The target is a bacterial DUF4325 domain-containing protein.

Target sequence: MIIQLNKFGTTLTSRQDGKEACNAYSSTLGSVADNEEIKIDFDGVVTFTPSWADEFITPILKIYGNRVKLMSTNNPSVNATLKLLAKIG

Starting nanobody, numbered sequentially along the chain: QVQLQESGGGSVQAGGSLTLSCAASGYTFSDNIYGWFRQAPGKENEGVAAILVGQGWTTYADSVKGRFTISRDNAKDTVYLRMNSLKPEDTAIYYCASLGDDYFDDDDDDYWGQGTQVTVSS

Predicted structure:
């Protein structure tokens, strides 16, 4: 399964929007097979903040663990946000 | 070459408050990530809070959410950790760190202060 974050927009900043995106995607996540990887695709995302990410990425990581793969990007806000969450989370 | 100096540690009763300061010198304060980490006796180092100082974006460990606030003063090149409602389990050496901002690059350079002791008695 690939989750393309740009389908939620290019500016992913508010905690409420991240929570709504996670809720909207929950039924799709429920259909993932037991051994299926979940890939997070940051392509097309311009701004990505810890508030949005904490409401979307963090719950998915808690449920699916090492089945979640964060796809590489050069985007500075994605790198900074993921670094903040990884060091503190 | 970032140099970090922590201050503000000390002893306090449970329920009390302390504010830690981390003065950064060198040429890296601007658009960098600063974090507070702590190590209690016999425990592994754990991340407490972090801030991206340019944008002011923050994140907190679950154990300190609602009690601790990380902030910055860009005019003083200083990061703060305000600790309220302190508990005995918050007792640790607290370290300030300057963190690299490249998540996908394993060669990030992290720089650490010498630490400041916080002791919370019941």
């Amino acid at each position: 399964m690939i989750i393309q974050l740009n389908k939620f927009g290019t500016t992913l900043t508010s905690r409420q929007d991240g929570k709504e995106a996670c809720n909207a995607y929950s039924s799709t996540l429920g259909s993932v097979a037991d051994n299926e990887e979940i890939k997070i695709d940051f392509d097309g995302v311009v701004t990505f903040t810890p508030s949005w990410a904490d409401e979307f990425i963090t719950p998915i990581l808690k449920i699916y663990g090492n089945r979640v793969k964060l796809m590489s990007t050069n985007n500075p806000s994605v790198n900074a946000t993921l670094k903040l969450l990884a060091k503190i989370g | 070459q970032v140099q970090l100096q922590e201050s503000g540690g000390g002893s306090v009763q449970a329920g009390g408050s302390l504010t830690l300061s981390c003065a950064a010198s060198g040429y890296t304060f601007s658009d960098n990530i600063y974090g507070w980490f702590r190590q209690a006796p016999g425990k592994e180092n754990e991340g407490v809070a972090a801030i991206l100082v340019g944008q002011g974006w923050t994140t907190y460990a679950d154990s300190v959410k609602g009690r601790f606030t990380i902030s910055r003063d860009n005019a003083k090149d200083t990061v703060y950790l305000r600790m309220n409602s302190l508990k005995p389990e918050d007792t640790a050496i607290y370290y300030c760190a300057s963190l690299g901002d490249d998540y996908f690059d394993d060669d990030d350079d992290d720089y650490w202060g010498q630490g400041t002791q916080v002791t919370v008695s019941s």

All structures and effects on binding are a prediction model's best estimates, not measurements.

## Variant 1: Y103V

Binder Y103, in CDR3, rests against target L70, N79, L82, K83 and A86, and its backbone hydrogen-bonds to N79. The predicted consequence of Y103V is much weaker binding than for the starting design, which remains the reference. The variant cannot be placed reliably on the target. Valine is probably too short to cover this patch.

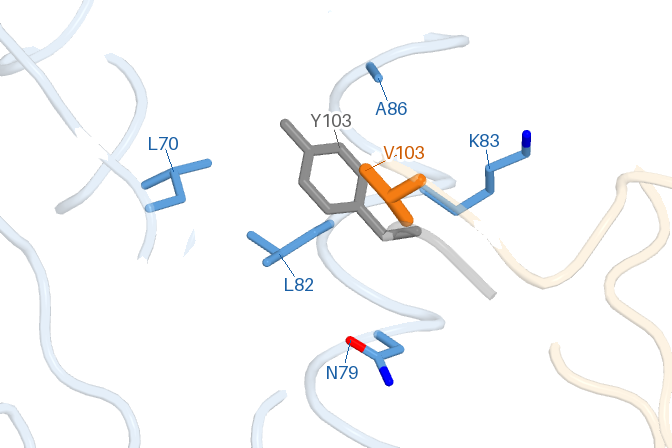
Y103V beside target L70, N79, L82, K83 and A86, with the old side chain gray, the new one orange and target residues blue. Dashes in these pictures mark polar contacts in a single prediction; some don't hold up in repeat predictions, and the text doesn't count them.

## Variant 2: L52Y/G100P

Binder L52, in CDR2, touches target A80, while the G100 backbone in CDR3 hydrogen-bonds to target K83. If the binder takes on L52Y/G100P, its engagement will likely stay about the same. Y52 still meets A80 and P100 keeps the backbone bond, which may explain the tolerance. Neither substitution is kept.

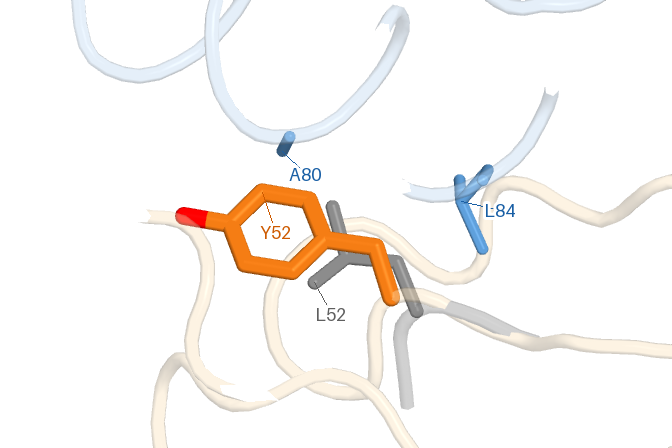
L52Y beside target A80 and L84.

## Variant 3: Y103D

Aspartate replaces the binder tyrosine lying against target L70, N79, L82, K83 and A86. Predicted binding with Y103D worsens sharply, and no dependable complex emerges. A short, charged side chain presumably suits the two target leucines poorly. The reference stands.

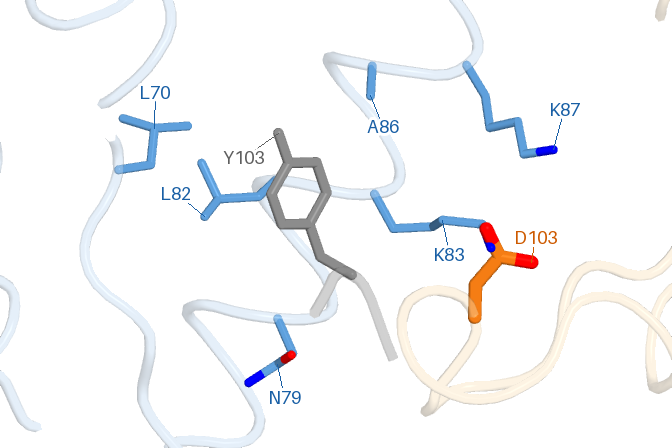
Y103D, overlaid on the reference pose, with target L70, N79, L82, K83 and A86.

## Variant 4: L52I/T58S

In CDR2, L52 contacts target A80, and T58 only grazes target P50. The predicted consequence of L52I/T58S is stronger binding, and this becomes the reference.

I52 reaches target P50 and L84 as well as A80, while S58 stays peripheral. Binder A50 gains target L84, and binder W57 loses target S77. Isoleucine's branching may fit this nonpolar surface better, although the two substitutions are not tested separately.

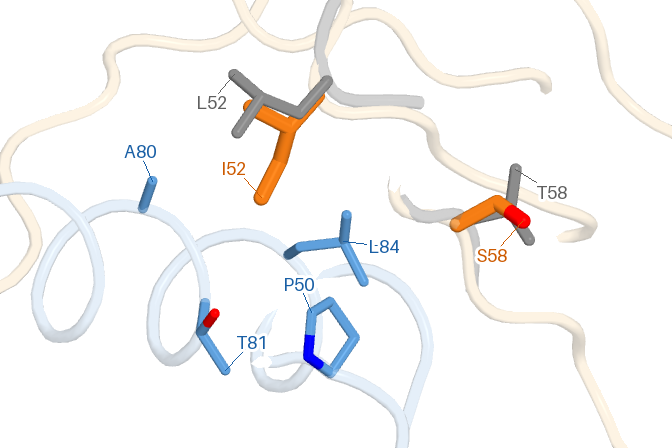
L52I/T58S beside target P50, A80, T81 and L84.

## Variant 5: L99F

Binder L99, in CDR3, lies against target K87. If the binder takes on L99F, its engagement will likely be enhanced, so the substitution joins the reference.

F99 keeps the same partner, and its ring may offer a broader surface to the lysine's hydrocarbon stem. Binder W57 also recovers target S77, and binder D101 now touches target A80 and forms a hydrogen bond with it, backbone to backbone.

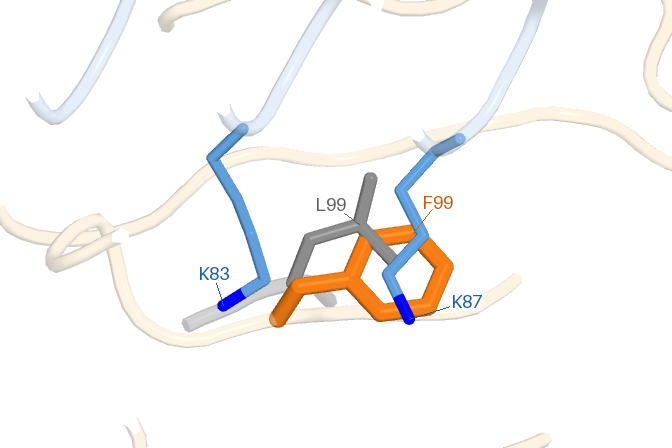
L99F beside target K83 and K87.

## Variant 6: I52Y/Y103F/F104L

Binder I52 touches target A80 and L84, and Y103 covers the patch around target L82. Its neighbor F104 contacts target L70, M71, S72, T73, N79 and L82, with a backbone hydrogen bond to N79. Predicted binding with I52Y/Y103F/F104L worsens greatly, leaving the reference unchanged.

The binder's placement becomes uncertain. Losing the Y103 hydroxyl, losing the F104 ring or adding bulk at 52 could each contribute.

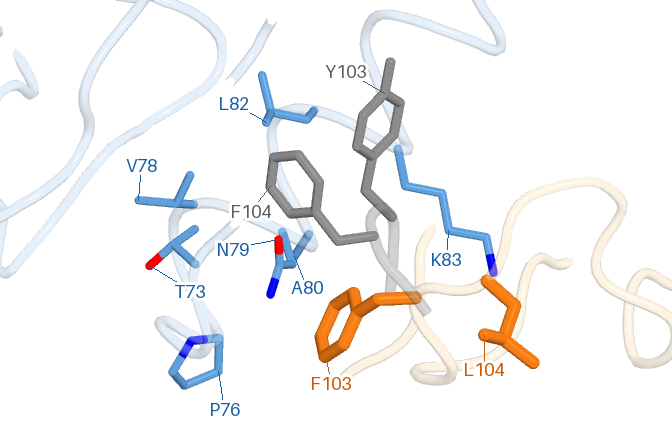
Y103F/F104L beside target T73, P76, V78, N79, L82 and K83.

## Variant 7: I51W/F104Q

Binder I51, in CDR2, only brushes target L84, whereas F104 spans target L70 through T73, N79 and L82. The expected consequence of I51W/F104Q is much weaker binding, and the pair is dropped.

W51 finds no lasting partner. Q104 touches target S72 and hydrogen-bonds to the T73 backbone, while binder Y103 loses its bond to target N79. The new polar contact seems a poor substitute for the ring's broad packing, though tryptophan may add its own cost.

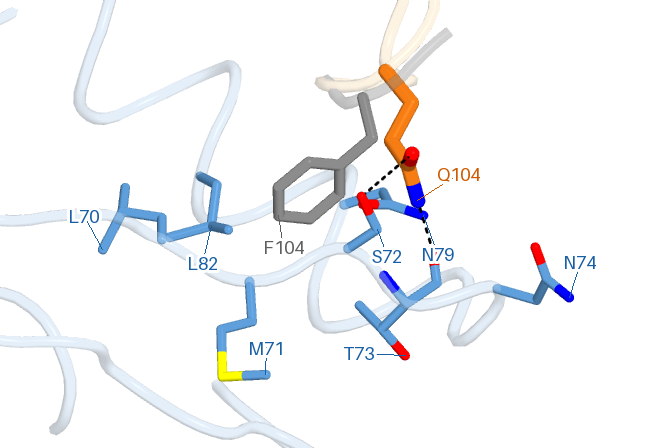
F104Q beside target L70, M71, S72, T73, N79 and L82.

## Variant 8: I51T/I52Y/D106E

Binder I52 sits on target A80 and L84, while I51 and the CDR3 residue D106 skim target L84 and K83, respectively. If the binder takes on I51T/I52Y/D106E, its engagement will likely be impaired. The reference stays.

Y52 keeps both partners, T51 remains marginal and E106 has no stable contact. Binder I33 trades target A80 for L84, and binder A50 and W57 lose target L84 and T47, respectively. Disturbed packing around CDR2 is a plausible cause, but no single substitution can be blamed.

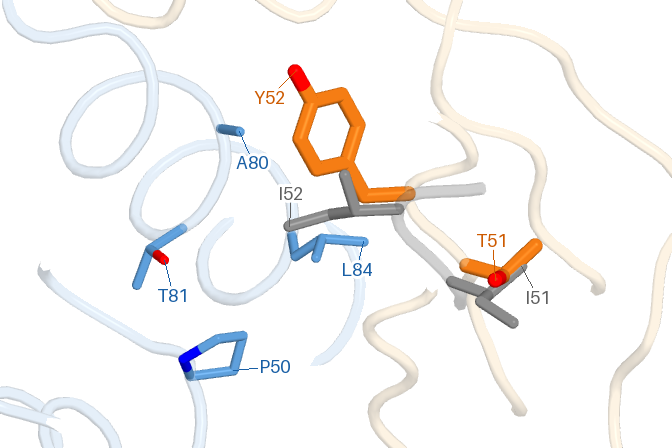
I51T/I52Y beside target P50, A80, T81 and L84.

## Variant 9: F104Q

Here only F104 changes, the binder ring covering target L70 through T73, N79 and L82. Predicted binding with F104Q worsens, and it is not kept.

Q104 contacts and hydrogen-bonds to target S72 but gives up the rest of the patch, which suggests that broad nonpolar coverage matters here. The penalty is smaller than in variant 7, implying that I51W does additional harm there.

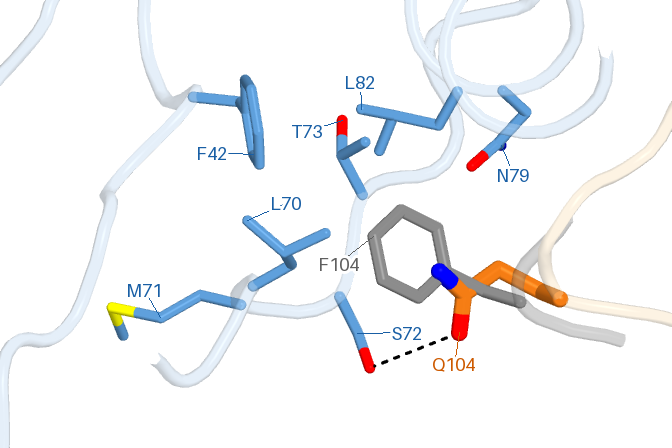
F104Q beside target F42, L70, S72, T73, N79 and L82.

## Variant 10: D101F/D110L

In CDR3, D101 touches target A80 and shares a backbone hydrogen bond with it, while D110 forms a salt bridge with target K87. The modelled consequence of D101F/D110L is weaker binding, so the reference is retained.

F101 still meets A80 but lacks the hydrogen bond, L110 has no persistent contact, and the binder shifts on the target. Either lost polar interaction could account for the decline.

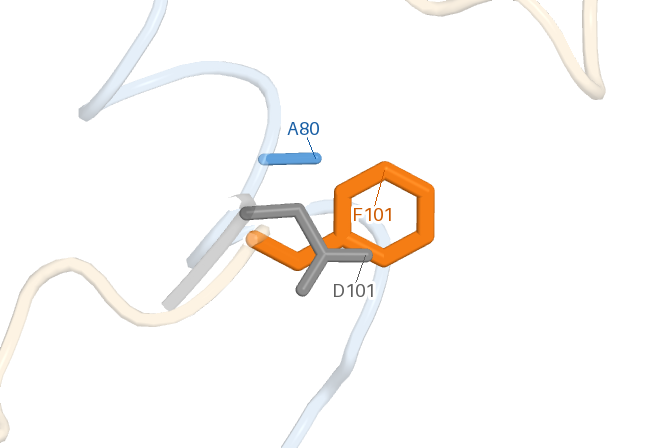
D101F beside target A80.

## Variant 11: Y103V

This substitution returns in a reference now carrying L52I/T58S/L99F, where binder Y103 still meets target L70, N79, L82, K83 and A86. If the binder takes on Y103V, its engagement will likely be severely impaired. Again no reliable arrangement is found, and the variant is dropped. The gains elsewhere apparently cannot make up for the tyrosine.

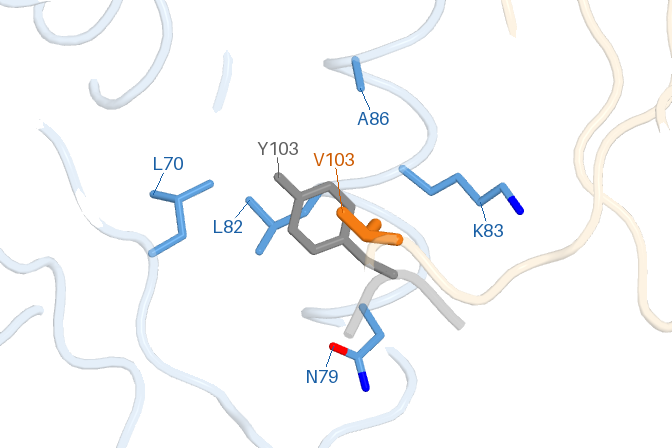
Y103V beside target L70, N79, L82, K83 and A86.

## Variant 12: Y103F/F104M

Both binder rings contact target L70, N79 and L82, and both residues hydrogen-bond to N79 through their backbones. Predicted binding with Y103F/F104M worsens steeply, and the reference stands.

Although both replacements are hydrophobic, the complex cannot be modelled with confidence. Nonpolar character alone seems insufficient: the hydroxyl at 103, the rigid ring at 104 or both may be needed.

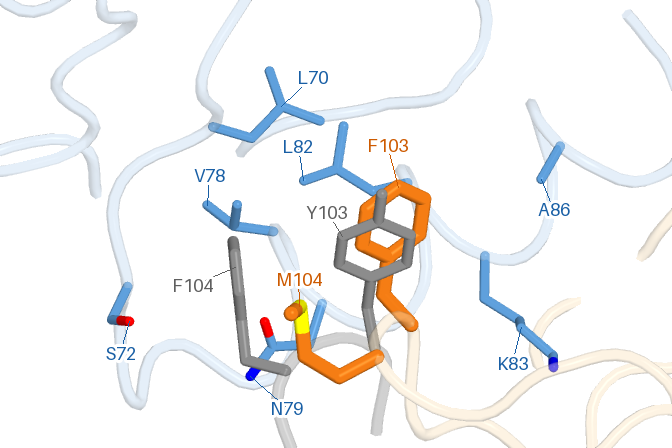
Y103F/F104M beside target L70, S72, N79, L82, K83 and A86.

## Variant 13: D101R

Binder D101 rests on target A80, their backbones joined by a hydrogen bond. The predicted consequence of D101R is stronger binding, making this the reference.

R101 preserves both interactions, and the backbone of binder D102 gains a hydrogen bond to target K83. Arginine forms no salt bridge with the target, so the benefit may be indirect, perhaps from easing repulsion within the aspartate-rich CDR3.

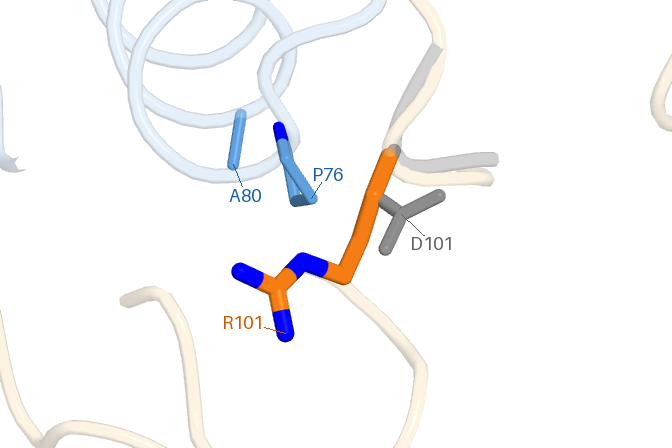
D101R beside target P76 and A80.

## Variant 14: I51F/F99Y/Y103N

Binder I51 grazes target L84, F99 lies on target K87, and Y103 covers the surface around target L70 and L82. If the binder takes on I51F/F99Y/Y103N, its engagement will likely be greatly impaired. None of these is kept.

There is no trustworthy pose to inspect. Given the earlier results at 103, the small, polar asparagine is the leading suspect, though its effect is not isolated.

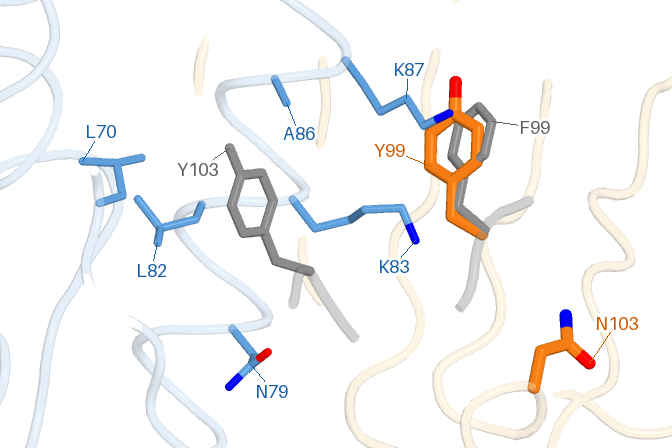
F99Y/Y103N, overlaid on the reference pose, with target L70, N79, L82, K83, A86 and K87.

## Variant 15: N32G/A50G/T59L

Binder N32, in CDR1, has no steady partner. In CDR2, A50 touches target L84 and I88, and T59 touches those two and L85. Predicted binding with N32G/A50G/T59L improves, and all three enter the reference.

L59 adds target P50 and D54 to its contacts, G50 hardly reaches the target, and G32 stays out of contact. Binder F37 gains target I88 and binder I52 regains P50, while R101 and Y103 stop packing against target A80 and K83, respectively. Leucine plausibly fills this largely hydrophobic area better than threonine, but the glycines may share the credit.

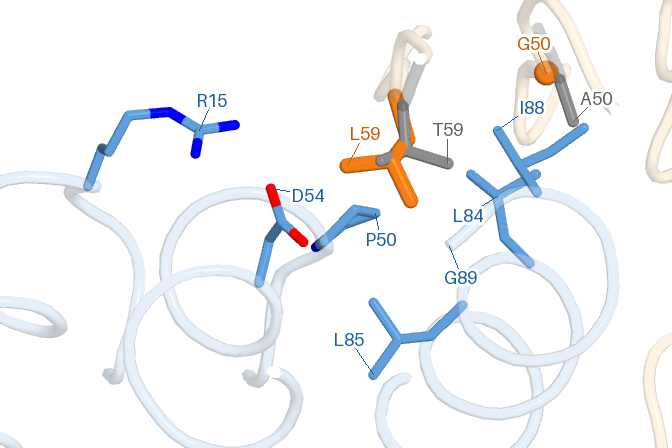
A50G/T59L beside target P50, D54, L84, L85 and I88.

## Variant 16: G50Y

Binder G50 makes only glancing contact with target L84 and I88. The expected consequence of G50Y is much weaker binding, so glycine stays.

Y50 meets target L84, K87 and I88 and hydrogen-bonds to the K87 backbone. However, the binder's framework residue F37 loses K87 and I88, and binder L59 loses target L85. The large ring appears to win its contacts by crowding out its neighbors.

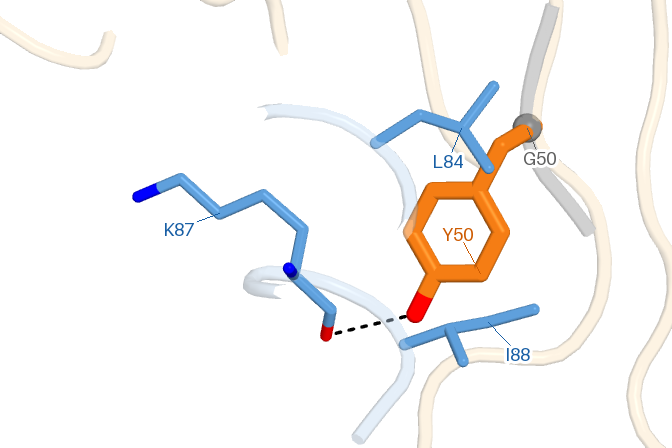
G50Y beside target L84, K87 and I88.

## Variant 17: G50A/F99L/R101P

In the reference, binder G50 skims target L84 and I88, F99 contacts target K83 and K87, and R101 brushes target P76, N79 and A80. If the binder takes on G50A/F99L/R101P, its engagement will likely be roughly preserved. The reference does not change.

A50 packs against L84 and I88, L99 keeps both lysines, and P101 stays marginal. Some contacts disappear, including the bond from binder D102 to target K83. Since phenylalanine outperforms leucine in variant 5, opposing effects may cancel here.

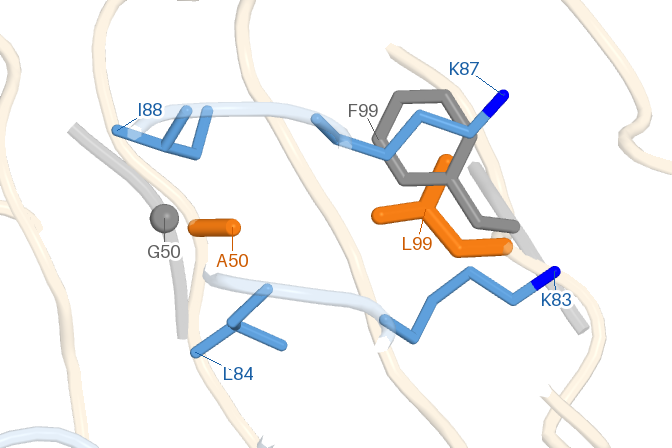
G50A/F99L beside target K83, L84, K87 and I88.

## Variant 18: D110E

Binder D110 pairs with the positive charge of target K87. Predicted binding with D110E holds about level, and the reference keeps aspartate. E110 forms the same salt bridge, suggesting that charge matters more here than exact length.

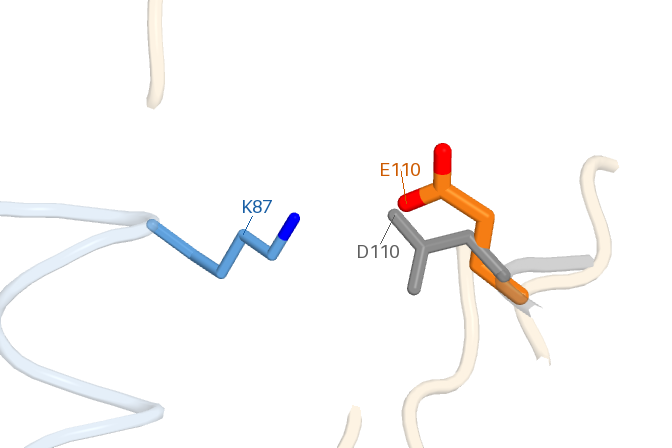
D110E beside target K87.

## Variant 19: I51F/Y103E

Binder I51 lightly touches target L84, while Y103 lies on target L70, N79 and L82 and bonds to N79 through its backbone. The predicted consequence of I51F/Y103E is much weaker binding, and the pair is dropped.

F51 remains peripheral. E103 still touches N79 but loses both leucines and the hydrogen bond, and binder F99 and D102 lose their interactions with target K83. As with Y103D, a carboxylate probably mismatches the nonpolar patch, although I51F may contribute.

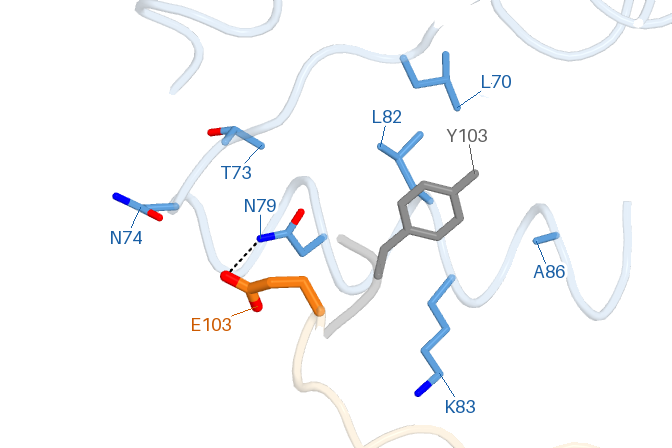
Y103E beside target L70, T73, N79, L82, K83 and A86.

## What the target wants

The best design is variant 15, which carries N32G/A50G/L52I/T58S/T59L/L99F/D101R and is predicted to bind far better than the starting nanobody.

Final sequence: QVQLQESGGGSVQAGGSLTLSCAASGYTFSDGIYGWFRQAPGKENEGVAGIIVGQGWSLYADSVKGRFTISRDNAKDTVYLRMNSLKPEDTAIYYCASFGRDYFDDDDDDYWGQGTQVTVSS

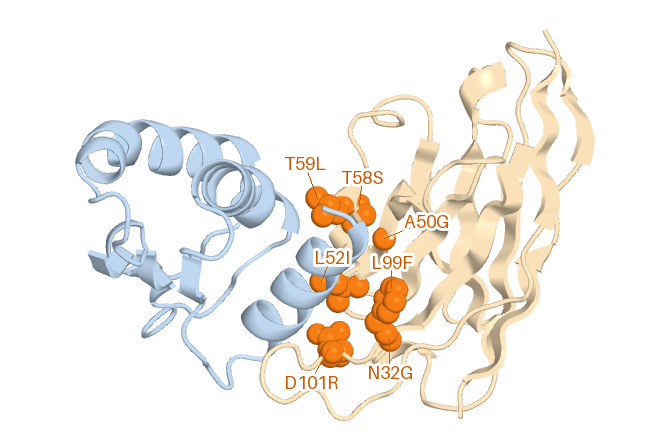
The whole final complex, with the target pale blue, the binder pale orange and side chains that differ from the start as orange spheres.

Above all, the predictions favor binder Y103 and F104, with their rings against target L70 and L82 and their backbones bonded to target N79. Every variant that alters either fares worse, even with conservative replacements, although Y103F is never tested alone.

Around target P50, A80, L84, L85 and I88, they favor medium-sized hydrophobic side chains, namely binder I52 and L59, each introduced alongside other substitutions. Binder position 50 does best kept small, as glycine or alanine. Binder I33, F37 and W57 add packing, and K65 pairs with target D54 while sitting near the like charge of target R15, but none of these binder positions is varied.

Near target K83 and K87, the favored binder has phenylalanine at 99, either acidic residue at 110, and backbone hydrogen bonds from 100 and 102. Arginine is preferred to aspartate at 101.

The predictions argue against small or acidic residues at binder position 103, glutamine at 104 and a bulky ring at 50. More tentatively, they also discourage tryptophan at 51 and giving up the salt bridge at 110.